Reshaping a two-helix minibinder against a bacterial tautomerase

The starting design is an 87-residue minibinder that lays two helices against a tautomerase from Actinomycetes. No binding has been measured, and every structure and outcome described here is a computed prediction.

Target sequence: MPSLQLDIHSELLPPEKQALARAMSEEYSRIMGSDPKLMTIVIRNLPNGSIWHCTDDEPVPGTLLMCDVRVGRDRATRHRLADRLIDLITARTGVGREDIKVEFTQHTGDEMFHPFLGGFNRDWDESEASADP

Starting binder sequence: MSRKERLALVRLRMRYARNSIEAAEDHRKKTKKEIKEVKKRMRENGDTPKDKFILKVLEREYRDLLEIKKLKERILKALKKEEKRLQ

Co-folded model of the target and the binder:
């Protein structure tokens, strides 16, 4: 059961956040081969001055997408996901592609707990990618 | 907020609108190509529930990107008028 957390300075209204969350969950499911109904998407509009990307000079305002996912998808697949999620965010917010940092954390299924699953999740495997959505 | 500050904010919002328009158009073209690839696969191999889901996702994204571009173009036009007024 993945969770994606977006921290962004851009102004988004709740319907815009809902539409972005839908798009992100659908792209995730398409690319990562998992059920879109098990995702949690967090979208936080933060006041200016909340998020900073550190540079060789002064820190600059930034945007951060944390992708907490199950292990089992390779680097190329995660690269495609990051590109697509950046595309969705830029299209809907105008934040430049270069200002969006994506970080992945990968876990086994038993590090994810949800009452809907009756407890801990299972590890991801290829059979899930071929299953009906 | 001073006139100078208001002008800077309008210009920032114009930059965001331009970025959105460009990204939406680029993404729409990529999505259209993917739609064609999925439809070809379905013709050659038959419809599967997975391919039907993928196609539904891509077609929704295509429609959404058209609407986003139209919206951002209207917003940019309004911002250009406001910029002119503040200059």
């Amino acid at each position: 059961m993945p969770s994606l957390q977006l921290d962004i300075h851009s102004e988004l209204l709740p319907p815009e956040k809902q539409a972005l969350a839908r798009a992100m969950s659908e792209e995730y499911s398409r690319i990562m081969g998992s059920d879109p109904k098990l995702m949690t998407i967090v979208i936080r509009n933060l006041p200016n001055g909340s998020i900073w990307h550190c540079t060789d000079d002064e820190p600059v305002p930034g945007t951060l997408l944390m992708c907490d996912v199950r292990v089992g998808r390779d680097r190329a697949t995660r690269h495609r996901l990051a590109d697509r999620l950046i595309d969705l965010i830029t299209a809907r917010t105008g934040v430049g592609r270069e200002d969006i940092k994506v970080e992945f954390t990968q876990h086994t299924g038993d590090e994810m707990f949800h009452p809907f699953l009756g407890g801990f999740n299972r590890d991801w495997d290829e059979s899930e990618a071929s299953a009906d959505p | 907020m001073s006139r100078k500050e208001r002008l800077a904010l309008v210009r920032l919002r114009m930059r965001y609108a331009r970025n959105s328009i460009e990204a939406a158009e680029d993404h729409r073209k990529k999505t259209k190509k993917e739609i064609k690839e999925v439809k070809k696969r379905m013709r050659e191999n038959g419809d599967t529930p997975k391919d039907k889901f993928i196609l539904k996702v891509l077609e929704r994204e295509y429609r959404d990107l058209l609407e986003i571009k139209k919206l951002k173009e209207r917003i940019l036009k309004a911002l250009k008028k406001e910029e002119k007024r503040l200059q």

The binder's first helix runs along the target from Asp87 to Gly94, while its second covers the target's Arg22 to Arg30 stretch, Arg92 and the C-terminal tail. Each variant is built on the best design so far, called the reference, and compared with it. Replacements are always in the binder.

We begin with Ser20Lys. The serine in the first helix hydrogen bonds to the backbone of target Thr90, Ala91 and Gly94. The predicted effect is strongly negative, and the starting design remains the reference. The binder can no longer be placed with confidence, probably because a long, charged lysine cannot fit where a small hydroxyl nestles against the target's main chain.

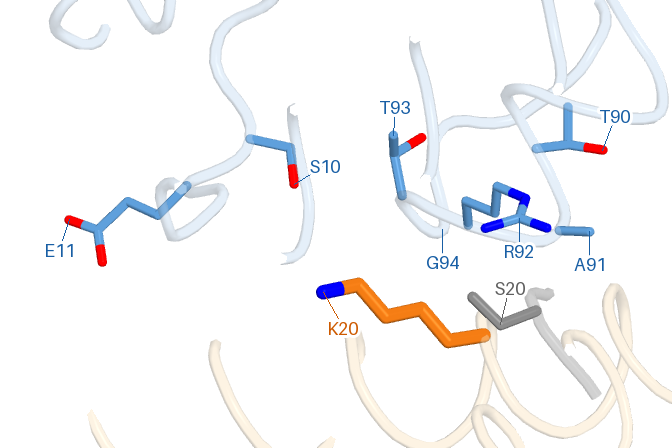
Ser20Lys beside target Thr90, Ala91 and Gly94, with the old side chain gray, the new one orange and target residues blue. Each close-up shows one of several predicted models, with close polar atoms joined by dashes; the text counts only contacts that most of the models share.

Lys50Arg changes a second-helix residue that hydrogen bonds to the backbone of Ala129 in the target's tail. It is predicted to be advantageous and becomes the reference. Arginine keeps that bond and adds one to the backbone of target Ser29. Its branched tip offers more hydrogen-bond donors, which may let it tie the two segments together.

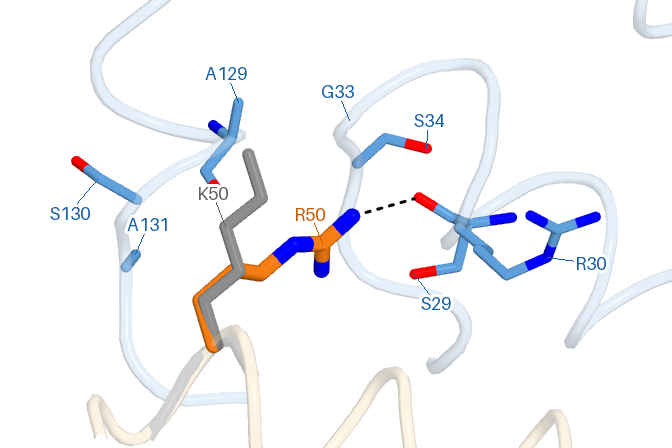
Lys50Arg with target Ser29, Arg30 and Ala129.

In Tyr16His, the original ring rests on target Gly94. The replacement is predicted to be tolerated, with no gain, so tyrosine stays. Histidine covers the same glycine, suggesting that either flat ring can serve.

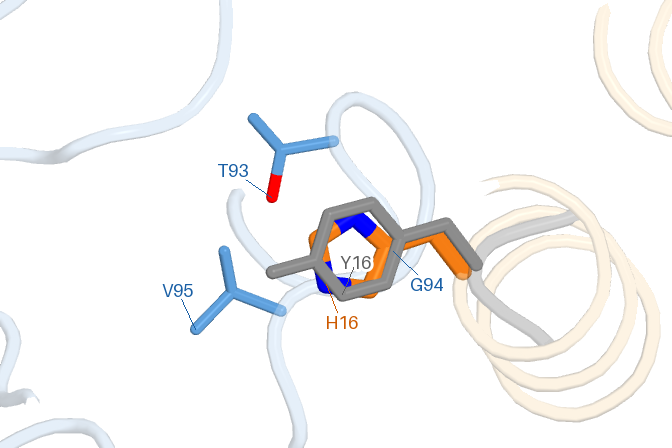
Tyr16His near target Thr93, Gly94 and Val95.

Next comes His27Leu, where the first-helix histidine lies against target Arg84 and Asp87. The predicted effect is strongly positive, and this variant takes over as the reference. Leucine retains both neighbors and also reaches target Leu88. Although flanked by charges, this spot appears to reward a nonpolar side chain that meets the target's leucine and the carbon stems of the charged residues.

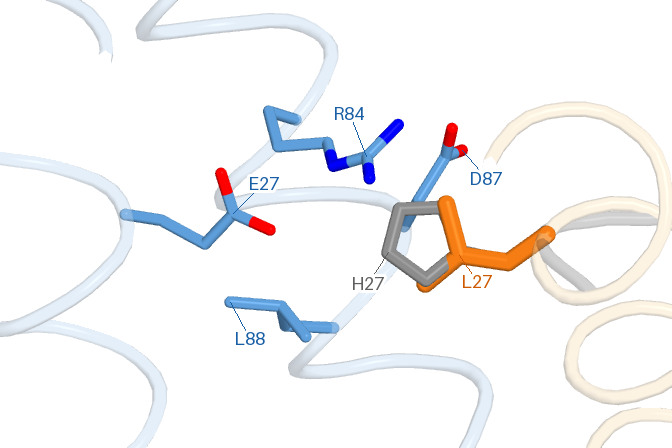
His27Leu among target Arg84, Asp87 and Leu88.

Met42Ile alters a first-helix residue with no persistent target contact. The predicted effect is neutral, and the reference stands. Isoleucine is just as uninvolved in the interface.

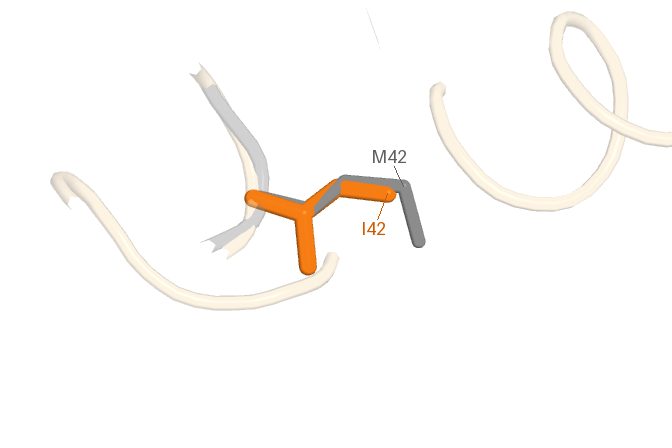
Met42Ile, with no target residue close enough to draw.

Ala24Ser + Thr31Glu + Phe53Trp + Val57Met spans both helices. Ala24 grazes target Ala91, Thr31 hydrogen bonds to target Arg84, Phe53 sits against target Ser29, Pro36 and Pro133, and Val57 meets target Glu26. The combination is predicted to be advantageous, and all four replacements enter the reference.

Trp53 gives up Pro36 but spreads across target Glu26, Ser29, Arg30 and Pro133, while Met57 extends to target Glu27. Ser24 still only grazes Ala91. There are apparent costs: Glu31 loses the bond to Arg84 and sits near the like-charged Glu27, and binder Ser20 loses its bonds to Thr90 and Gly94. Broader packing by the second helix may outweigh these, though no single replacement can be credited.

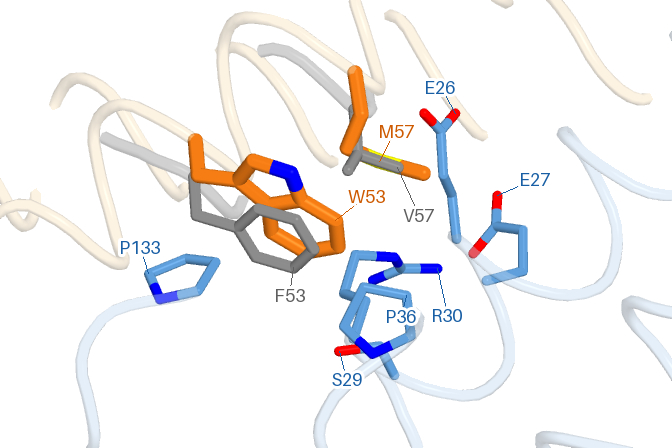
Phe53Trp and Val57Met with target Glu26, Glu27, Ser29, Arg30 and Pro133.

The variant Ala23Val + Leu27Phe + Trp53Tyr + Lys72Phe also involves both helices. Binder Ala23 fits against target Thr90 and Ala91, Leu27 and Trp53 hold the patches just described, and Lys72 brushes target Arg92. It is predicted to be severely damaging and is dropped. Val23 adds target Asp87, Phe27 keeps leucine's partners and Phe72 settles on Arg92, but Tyr53 retains only Pro133. Lost coverage at 53 or crowding along the first helix could be responsible.

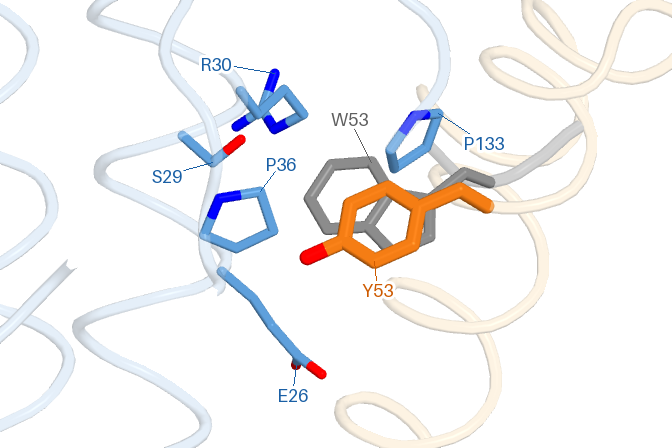
Trp53Tyr with target Glu26, Ser29, Arg30 and Pro133.

Ser24Ala restores the starting residue at a position that lightly touches target Ala91. The prediction is essentially unchanged, so the reference keeps serine. Alanine makes the same light contact, and binder Ser20 regains its bonds to target Thr90 and Gly94 without evident benefit. Ser24 therefore seems unnecessary for the earlier four-part gain.

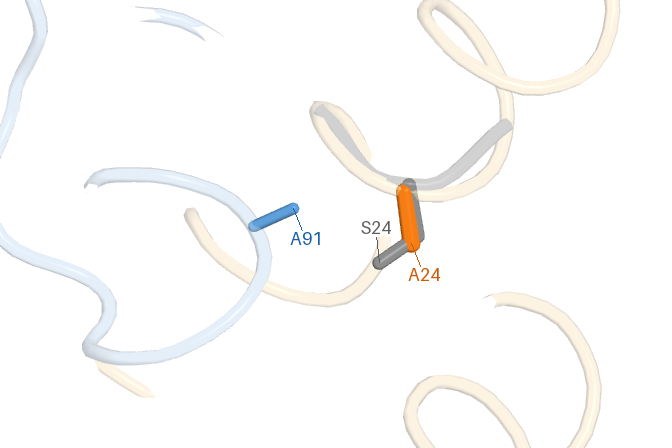
Ser24Ala next to target Ala91.

With Lys30Trp, the residue replaced forms a salt bridge to target Asp87 and lies near the positive target Arg97. The predicted effect is negative, and lysine stays. Tryptophan leans on target Arg30 and Arg84 but cannot supply the salt bridge. Binder Leu27 and Glu34 also lose Arg84, so the bulky ring probably disturbs its neighbors, a cost that a new salt bridge from binder Asp26 to Arg97 does not appear to repay.

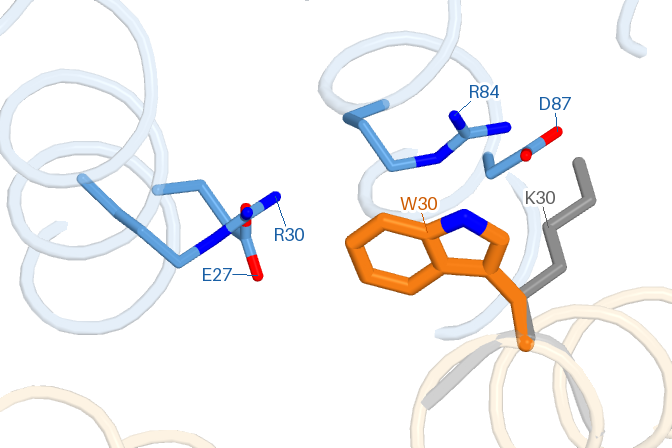
Lys30Trp among target Arg30, Arg84 and Asp87.

Ile68Trp enlarges a second-helix side chain that rests on target Arg92. This is predicted to be tolerated, leaving the reference as it is. Tryptophan keeps Arg92, reaches target Glu16 and hydrogen bonds to the backbone of target Ala91. Binder Asp64, however, loses its salt bridge to Arg92, so gains and losses may cancel.

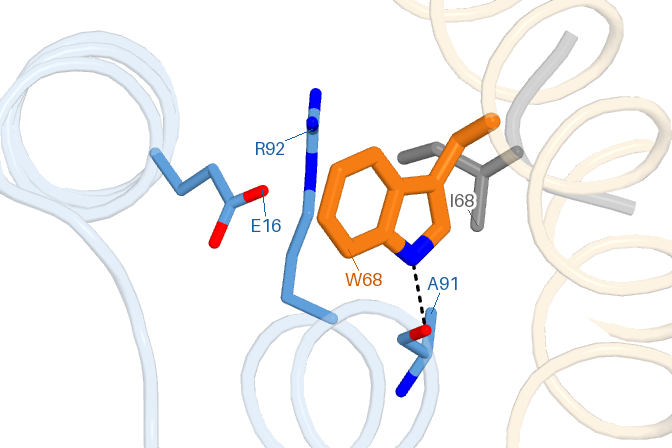
Ile68Trp with target Glu16, Ala91 and Arg92.

Ile54Thr puts a smaller, more polar residue where isoleucine lies against target Arg30. The predicted effect is negligible, and isoleucine is retained. Threonine, which branches in the same way, holds that contact, while binder Arg50 shifts its packing from target Ala129 to Pro133.

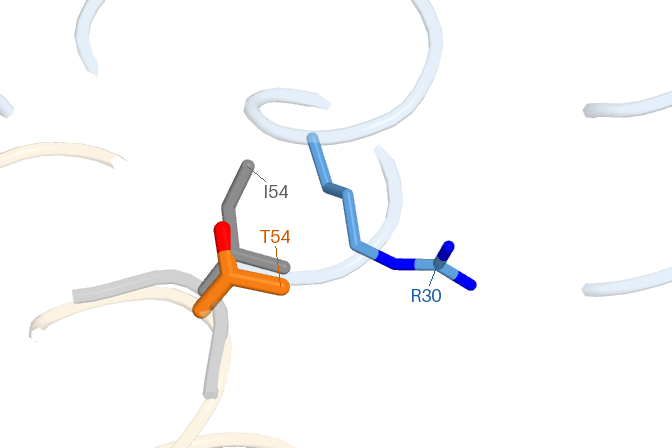
Ile54Thr beside target Arg30.

For Met57Asn, the outgoing methionine spans target Glu26 and Glu27. The variant is predicted to be tolerated but does not displace the reference. Asparagine touches only Glu26, and binder Trp53 slips off target Arg30. Methionine's extra reach thus looks dispensable.

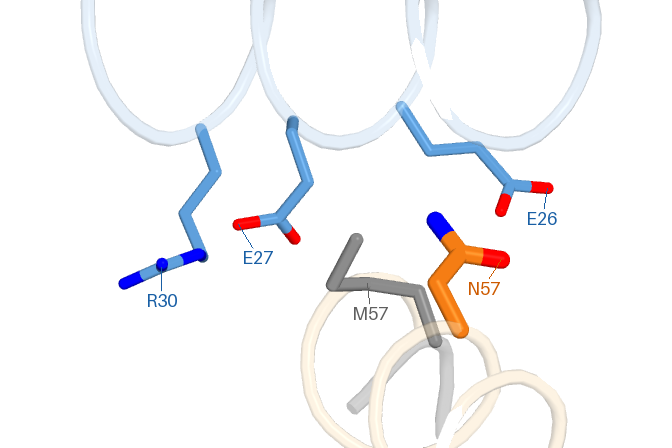
Met57Asn near target Glu26, Glu27 and Arg30.

Ala23Gly + Leu27Tyr + Lys30Arg + Glu61Thr changes three first-helix residues facing the target's Arg84 to Ala91 stretch, along with a second-helix glutamate that now sits against target Glu27. Together they are predicted to be damaging, and none is kept. Gly23 loses target Thr90 and scarcely reaches Ala91. Tyr27 keeps its packing and hydrogen bonds to Glu27, binder Arg30 keeps the bridge to target Asp87 but approaches the positive Arg84, and Thr61 makes only glancing contacts. Thinner packing and glycine's tendency to loosen a helix are plausible causes, but the individual effects cannot be separated.

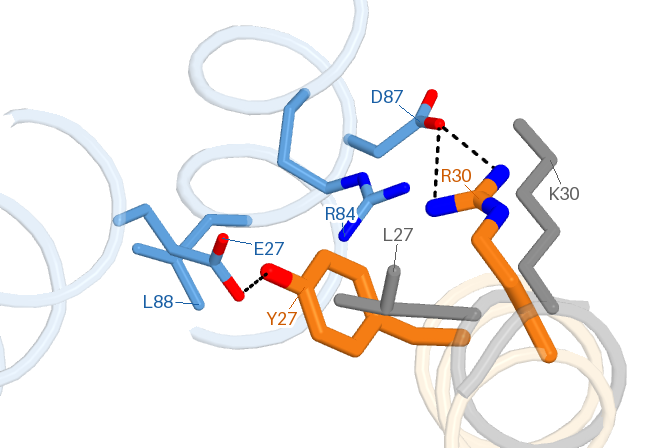
Leu27Tyr and Lys30Arg with target Glu27, Arg84, Asp87 and Leu88.

Arg60Asp reverses the charge of a second-helix residue that pairs with target Glu26 and lies near target Arg22. The predicted effect is neutral, so arginine remains. Aspartate makes no lasting target contact. Losing an attraction and a repulsion at once may leave little net difference.

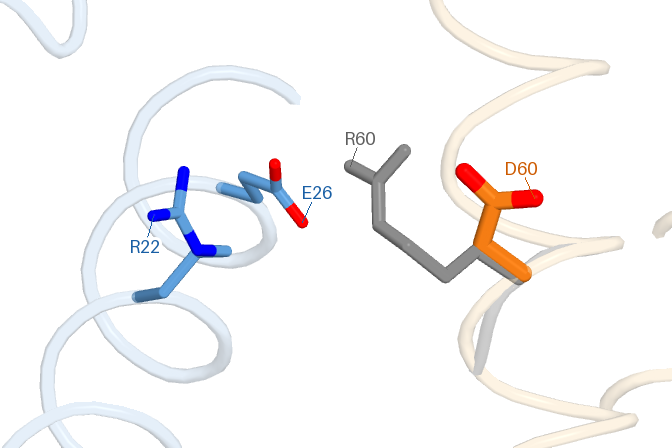
Arg60Asp with target Arg22 and Glu26.

Ala23Asp + Glu34Met + Glu61Lys + Asp64Glu redistributes charge. In the reference, binder Ala23 meets target Thr90 and Ala91, Glu34 bridges target Arg30 and Arg84, Glu61 lies by target Glu27, and Asp64 pairs with target Arg92. The predicted effect is strongly negative, and the reference holds. Lys61 gains a salt bridge to Glu27, though it also nears Arg84, and Glu64 keeps Arg92. Asp23 loses Ala91, while Met34 merely packs against Arg84. A charge in the snug site at 23 and the loss of Glu34's bridges are both reasonable suspects.

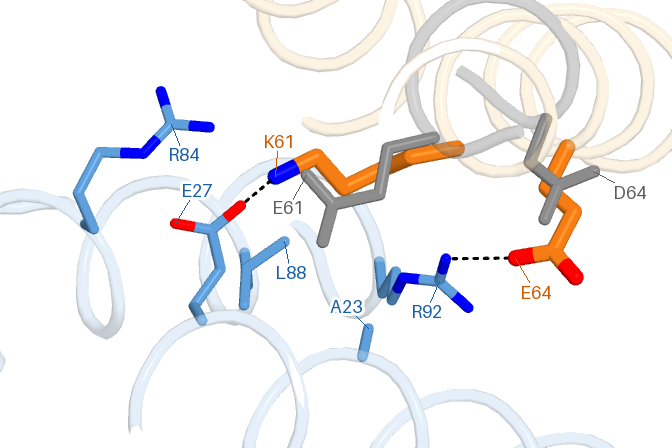
Glu61Lys and Asp64Glu with target Glu27, Arg84, Leu88 and Arg92.

In Asn19Glu + Glu34Ala + Leu58Ile + Asp64Glu, the original Asn19 hydrogen bonds to the backbone of target Gly94, Leu58 lies on target Arg30, and Glu34 and Asp64 make the salt bridges just described. This set is predicted to be severely damaging and is not adopted. Glu19 still touches Gly94 but lacks the hydrogen bond, and Ala34 and Ile58 lose steady contact with the target. Glu64 bridges both target Arg22 and Arg92. This variant and the previous one each remove Glu34, which hints at its importance, but they also share Asp64Glu and neither isolates a cause.

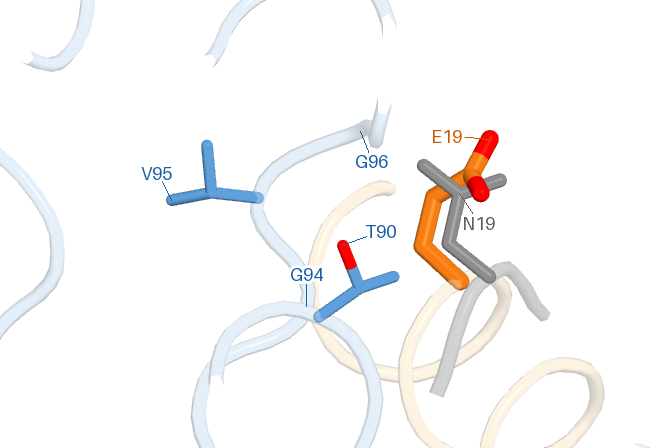
Asn19Glu near target Thr90, Gly94 and Val95.

The best design overall carries Ala24Ser + His27Leu + Thr31Glu + Lys50Arg + Phe53Trp + Val57Met. Its predicted advantage over the start is large, and its interface is modelled with confidence.

Final binder sequence: MSRKERLALVRLRMRYARNSIEASEDLRKKEKKEIKEVKKRMRENGDTPRDKWILKMLEREYRDLLEIKKLKERILKALKKEEKRLQ

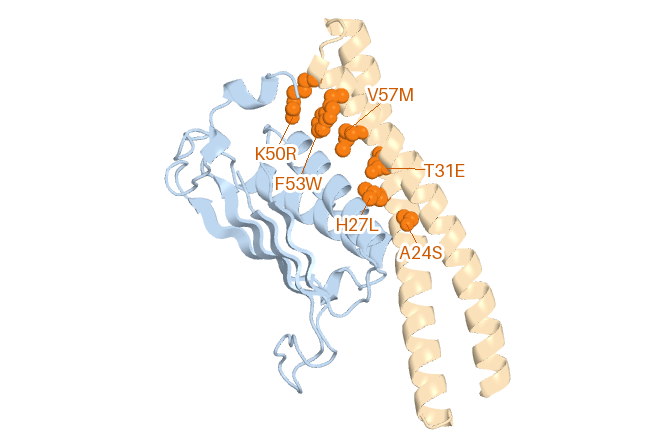
The final complex, with the target pale blue, the binder pale orange and side chains that differ from the start as orange spheres.

For this target, the predictions most clearly favor a small hydrogen-bonding serine at binder position 20, a nonpolar leucine at 27 reaching target Leu88, a lysine at 30 paired with target Asp87, and an arginine at 50 linking the backbones of target Ser29 and Ala129. With less certainty, since the evidence comes from combined replacements, they favor asparagine at 19, alanine at 23, glutamate at 34 between target Arg30 and Arg84, a broad tryptophan at 53 and leucine at 58. Binder positions 16, 24, 42, 54, 57, 60 and 68 each accept the alternative tried. The predictions argue against a long, charged side chain at 20 and against trading the salt bridge at 30 for aromatic bulk, and they suggest caution about resizing or charging position 23 or removing the acid at 34.